Client: The target is a type II toxin-antitoxin system VapC family toxin from Bacteroidota: MYLLDTHTLLWYLEENAQLSPKVKKLIEHRICFVHIASFWEIAIKVSIGKLALTYTIDQMIAQLRKEAITILPISEKAIEVVKTLPLHHRDPFDRLLIAEAITQNYILLSIDIQIDPYPVQRIW

The starting nanobody, numbered sequentially, is: DVQLVESGGGLVQPGGSLRLSCAASGRTFSTKAMGWFRQAPGKEREFVVAIGPDGVKVDAVSLEGRFTISRDNAKNTVYLQINSLRPEDTAVYYCASSKSRFASIPQIPSRYAYWGQGTLVTVSS

In silico complex, binder last:
Amino acid sequence: MYLLDTHTLLWYLEENAQLSPKVKKLIEHRICFVHIASFWEIAIKVSIGKLALTYTIDQMIAQLRKEAITILPISEKAIEVVKTLPLHHRDPFDRLLIAEAITQNYILLSIDIQIDPYPVQRIW
Amino acid sequence: DVQLVESGGGLVQPGGSLRLSCAASGRTFSTKAMGWFRQAPGKEREFVVAIGPDGVKVDAVSLEGRFTISRDNAKNTVYLQINSLRPEDTAVYYCASSKSRFASIPQIPSRYAYWGQGTLVTVSS
């Protein structure tokens, strides 16, 4: 089972060429998840002017539902993992995604090689 | 395939107004984000405004709200209203259409799959 990071989510929805063809096929054919923290990160970036969207977060969620991509809540076990997670990666949103992937054995769909020191599989 | 044809360009006096139109061919117009860009001689293509399929707009902050985008999905047309025209607004104006109904960072030209040929706006000094 696969977990998209925030960049992978956005690139998938916008049909961006930066999305790996391998990852695109996995999202289209495999059980995939998106975390609620990605929407929180997006909302913050829009609010501070670091990201502009021509659509709403509600529209994004509606599209994911249509594609049977489940949105995960924050798990209590992941919070405990974040507490002791080595500081190879410092972005709080990405650290939570890594912790969820560790606790639930998700494969992270991410371009970010900074994930590789952690006990989680990354595909790109 | 989508074809985009801009119209409404021409010569205008400073302080005037102009309305540009972009007619889209193809059945997917209503599902696309649409944008306007401009390119002055010797300069890079500059983002002006964009509008999503459901009317969510993104403006270039530097243009001070003088540029208003609208869309008419029944006519497959997007419009650019330009008010209080200045000589520095002289440029070729391009209409563009996104690849997907979801377009993030619409300021970036690579977000758009289809481009019109452009229409020239000249503001006389």

Consultant: Every structure and outcome here is computed, and none is measured.

Client: The first mutant combines V56->T in CDR2 with I105->Q in CDR3. V56 touches target T54, while I105 contacts target L51 and pairs backbones with A52. What happens?

Consultant: It ranks better and becomes the incumbent. Binder T56 still touches T54. Q105 keeps isoleucine's contacts and adds hydrogen bonds to the target backbone at K50 and A52, although binder R111 loses its salt bridge to target E14. An amide plausibly suits that loop's backbone, but the edits come together.

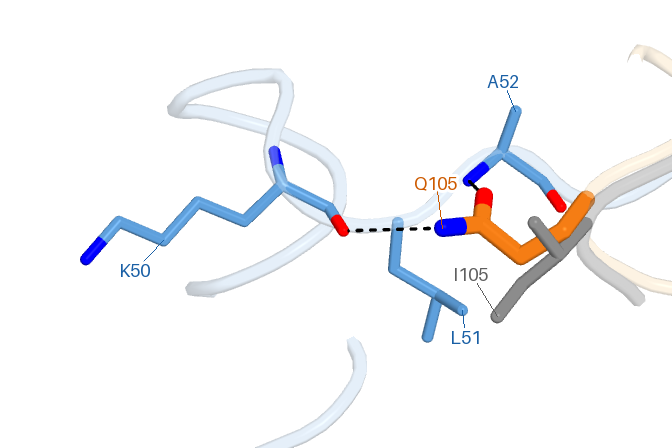
I105->Q near target K50, L51 and A52, with the old side chain gray, the new orange and target residues blue. The close-ups each come from a single predicted structure, whose polar contacts are dashed; the text goes by what most predictions agree on, which may be fewer bonds.

Client: What about A103->L with S110->D, both in CDR3? A103 hydrogen-bonds to target T54 through its backbone, and S110 has no lasting contact.

Consultant: The pair is expected to enhance affinity, so both carry forward. L103 keeps the backbone bonds and adds side-chain contact with T54, which binder A33 stops touching. D110 has no stable target partner, and the R111 salt bridge returns. Leucine's extra surface may help, though this mutant cannot separate the edits.

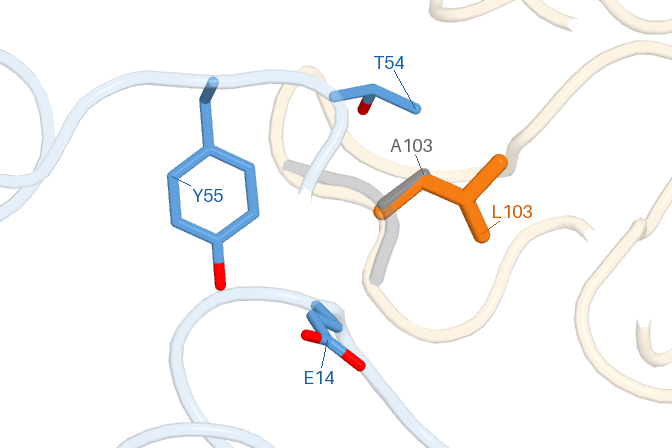
A103->L with target E14, T54 and Y55.

Client: And P106->T? That CDR3 proline rests against target A52 and T54.

Consultant: It is predicted to bind far worse, with no reliable placement on the target. Proline's ring restricts the backbone, so it may hold CDR3 in a shape that fits this target loop.

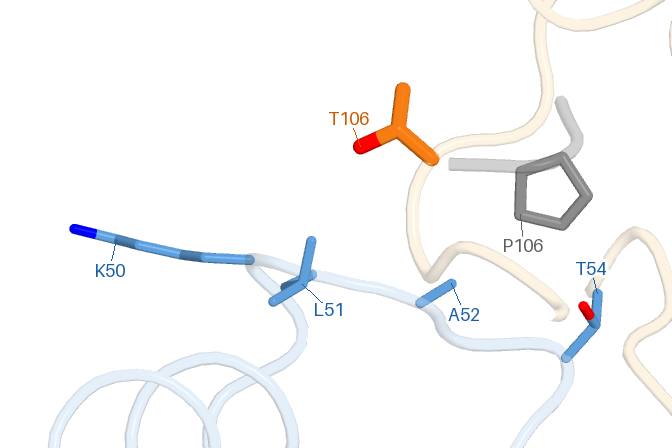
P106->T laid onto the earlier design's pose, with target K50, L51, A52 and T54.

Client: Suppose we pair V58->L with L103->I. V58, in CDR2, touches target A52, and L103 lies against target T54.

Consultant: That ranks worse than the incumbent. Both new residues keep those partners, and binder A33 regains T54. The contacts don't explain the decline, and either edit could be responsible.

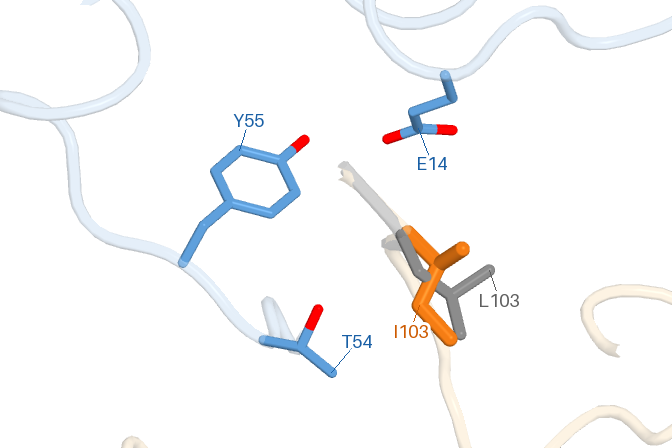
L103->I with target E14, T54 and Y55.

Client: How does L103->V fare with R111->L? L103 engages target T54, and R111 in CDR3 forms the salt bridge with target E14.

Consultant: We expect a weaker binder. V103 retains T54, while L111 touches target E14 and N16 but cannot pair charges. Binder S104 gains a backbone bond to target A52, but Q105 loses its backbone pairing there and its bond to K50, and binder F102 loses E14. The missing charge or a shifted CDR3 could account for it.

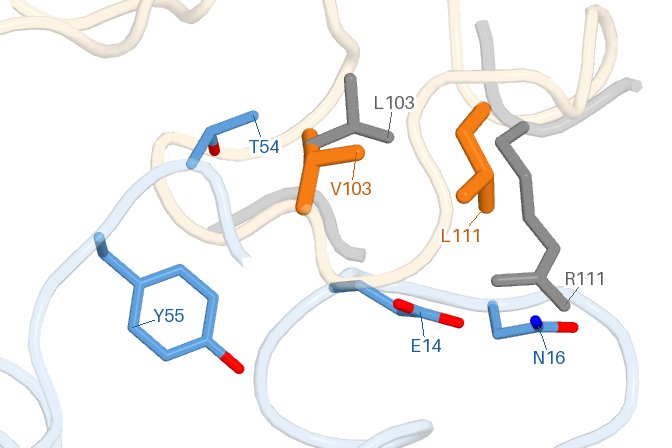
L103->V and R111->L with target E14, N16, T54 and Y55.

Client: Take F102->V alone. This CDR3 ring touches target L13, E14, Y55, Q59, M60 and Q63.

Consultant: The mutant ranks far worse and yields no trustworthy complex. Valine is hydrophobic too, but probably too short to span a site formed by target helices and loop residue Y55.

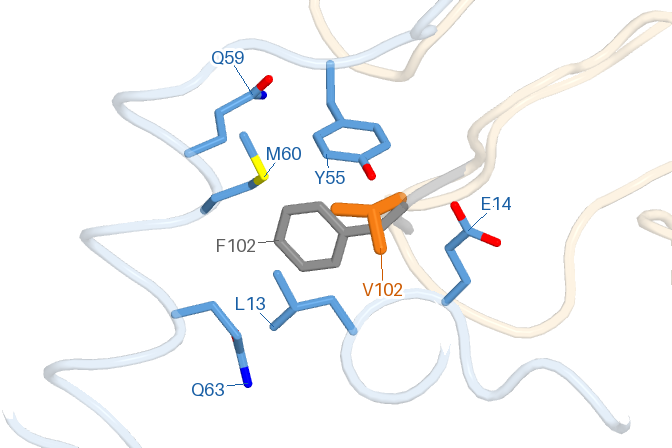
F102->V with target L13, E14, Y55, Q59, M60 and Q63.

Client: What of L103->F plus S104->K? L103 contacts target T54, and its neighbor S104 hydrogen-bonds to target E14 through both backbone and side chain.

Consultant: A much weaker binder is expected, and its position on the target is uncertain. Two larger side chains in a row may crowd the interface, though neither can be singled out.

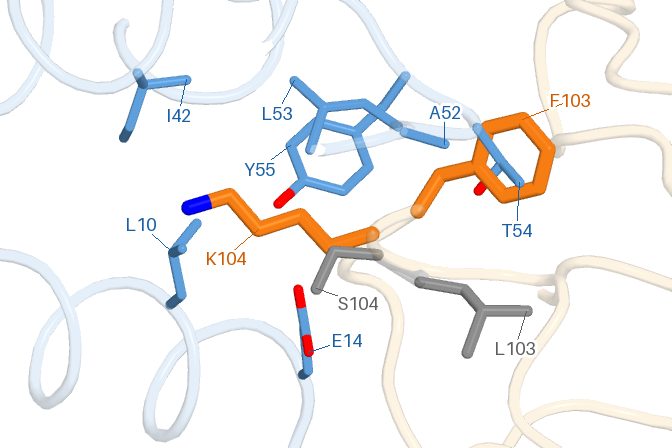
L103->F and S104->K laid onto the earlier design's pose, with target L10, E14, I42, A52, L53, T54 and Y55.

Client: Now S100->W with S104->R. S100, in CDR3, bonds to the backbone of target L13 and touches E14 and E15, while S104 bonds to E14.

Consultant: Together they are predicted to destabilize the complex severely. W100 still touches E14 and E15 but loses the L13 bond. R104 reaches target L10 and L51 and forms a salt bridge with E14, while binder R111 loses its own. The new charge pair apparently cannot replace the serines' short hydrogen bonds.

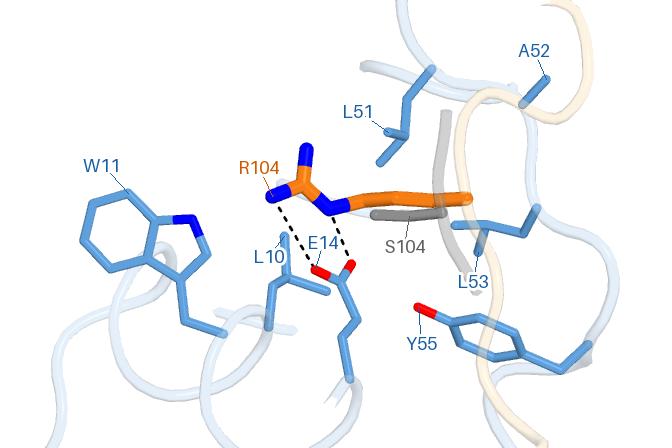
S104->R with target L10, W11, E14, L51, A52, L53 and Y55.

Client: What if we revert with T56->V? The binder's threonine touches target T54.

Consultant: This is predicted to bind better and becomes the incumbent. V56 contacts target Y55 as well as T54, so a methyl seems to suit this spot better than a hydroxyl. It also suggests that Q105 supplied the first mutant's gain.

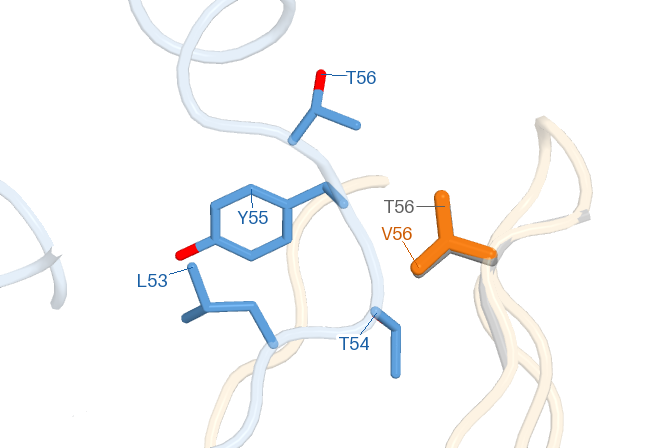
Binder T56->V with target L53, T54, Y55 and T56.

Client: And the reversion L103->A? Leucine meets target T54 with both backbone and side chain.

Consultant: That is expected to reduce affinity. A103 keeps only the backbone bonds, binder A33 touches T54 again, and binder F102 loses target E14. With this edit isolated, leucine has direct support, probably because it covers T54 better.

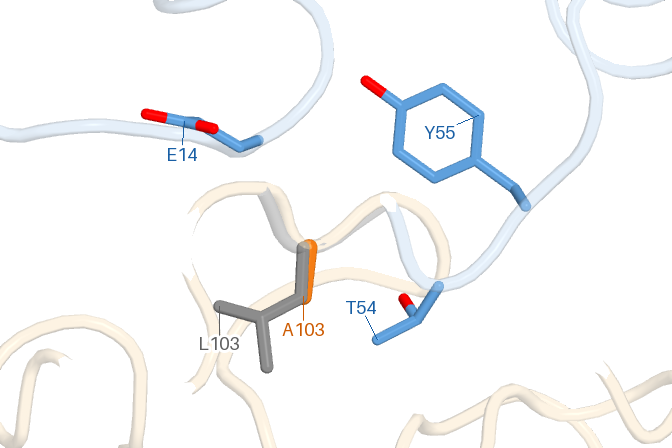
L103->A with target E14, T54 and Y55.

Client: Consider K99->N with S104->K. K99, in CDR3, touches target E15, and S104 hydrogen-bonds to target E14.

Consultant: It ranks far below the incumbent. N99 makes no lasting contact, while K104 touches target L10 and L51 and forms a salt bridge with E14. Binder S100 moves its hydrogen bond from the L13 backbone to that of E14, and both S100 and F102 stop packing against E14. A long residue at 104 may disturb its neighbors, but the edit at 99 could also contribute.

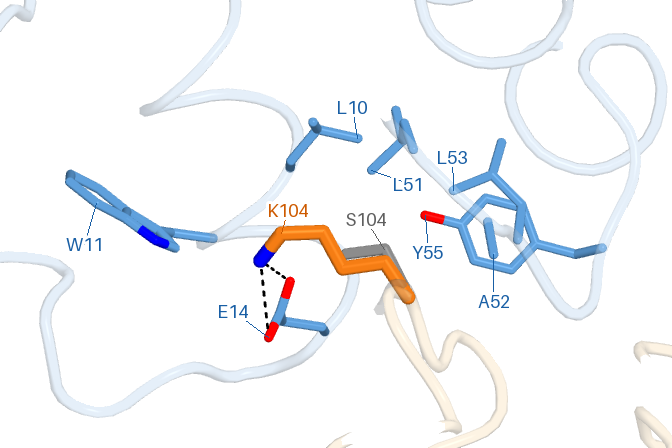
S104->K with target L10, W11, E14, L51, A52, L53 and Y55.

Client: How about F102->L? In this incumbent, the ring contacts target L13, E14, Y55, Q59 and Q63.

Consultant: Binding is predicted to be much worse. L102 reaches only L13 and Y55, and binder S100 again swaps its bond from L13 to E14. Leucine seems to lack the broad, flat surface this site takes.

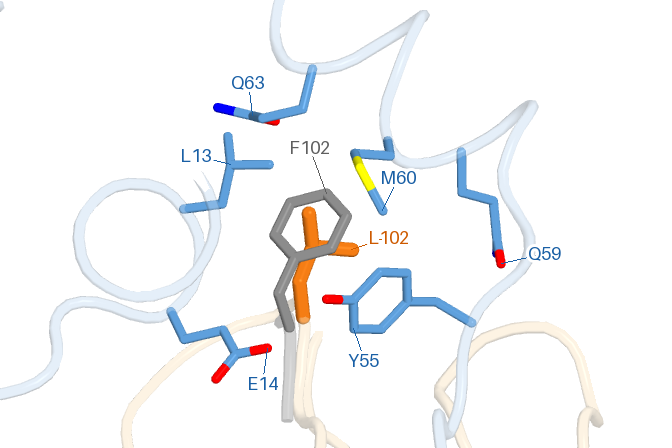
F102->L with target L13, E14, Y55, Q59, M60 and Q63.

Client: What does F102->G with S104->G do? F102 spans the site around target L13 and Y55, and S104 bonds to target E14.

Consultant: It ranks far worse, with no dependable binding arrangement. Glycines remove both the ring and the hydroxyl, and probably loosen CDR3 too.

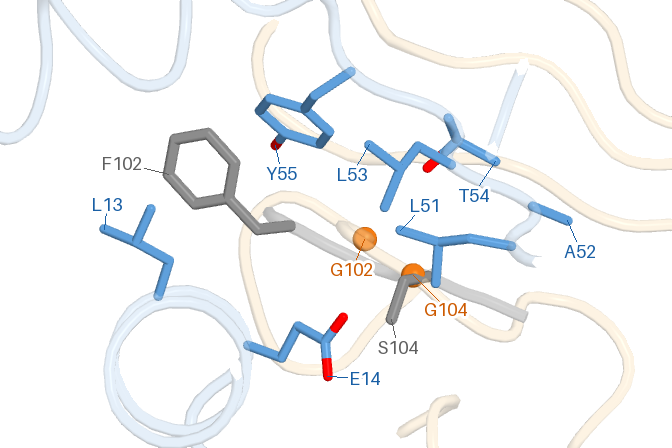
F102->G and S104->G with target L13, E14, L51, A52, L53, T54 and Y55.

Client: And F102->E, replacing the ring that touches target L13, E14, Y55, Q59 and Q63?

Consultant: The prediction is a far weaker binder that cannot be placed with confidence. A carboxylate probably fits poorly against L13 and Y55, and target E14 may repel it.

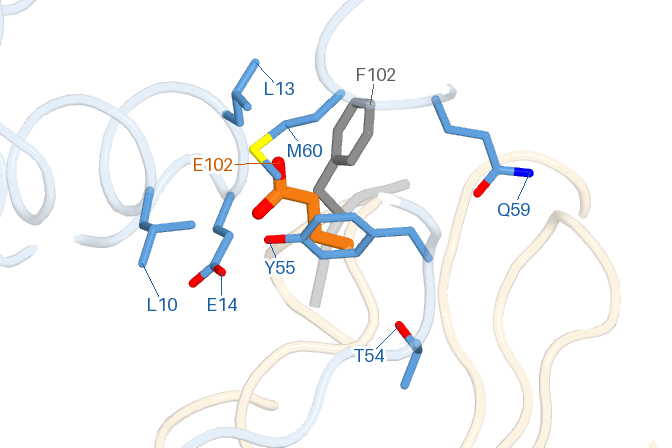
F102->E laid onto the earlier design's pose, with target L10, L13, E14, T54, Y55, Q59 and M60.

Client: What about F102->L with P106->N? F102 occupies that same site, and P106 rests on target A52 and T54.

Consultant: This is predicted to destabilize the complex greatly, leaving no credible pose. F102->L is already costly alone, so the effect of N106 is unclear, though lost rigidity may add to it.

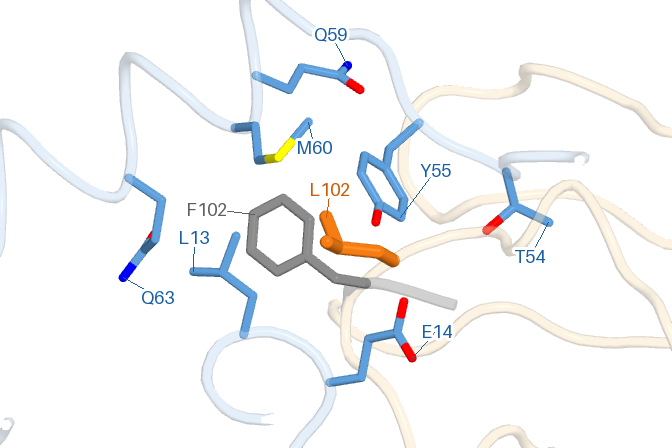
F102->L laid onto the earlier design's pose, with target L13, E14, T54, Y55, Q59, M60 and Q63.

Client: Which design is best overall?

Consultant: The one carrying A103->L, I105->Q and S110->D, with V56 restored. It ranks far better than the start, with moderate confidence in its predicted interface. Its sequence is: DVQLVESGGGLVQPGGSLRLSCAASGRTFSTKAMGWFRQAPGKEREFVVAIGPDGVKVDAVSLEGRFTISRDNAKNTVYLQINSLRPEDTAVYYCASSKSRFLSQPQIPDRYAYWGQGTLVTVSS

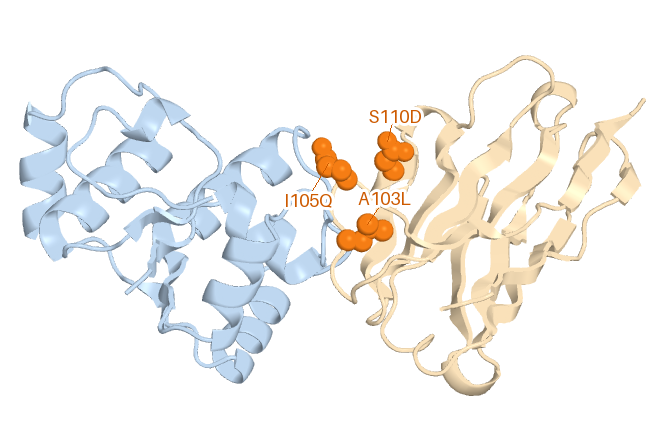
The final complex, with the target pale blue, the binder pale orange and side chains that differ from the start as orange spheres.

Client: So what does this target want from a binder?

Consultant: The predictions favor a CDR3 that joins the target's L13 to E15 patch with its K50 to Y55 loop. They favor phenylalanine at binder 102 against target L13 and Y55, leucine at 103 over T54, and proline at 106 beside A52. With less direct support, they favor glutamine at 105 for the target backbone and small hydrogen-bonding serines at 100 and 104. In CDR2, valine is preferred to threonine at 56, while binder V58 touches target A52 and binder D54 bonds to target Q59. The value of D110 remains unresolved.

The predictions argue against smaller or charged residues at 102, shrinking 103 and replacing P106. Long basic residues at 104 also look unfavorable, even when they pair with E14, although they appear only alongside other edits.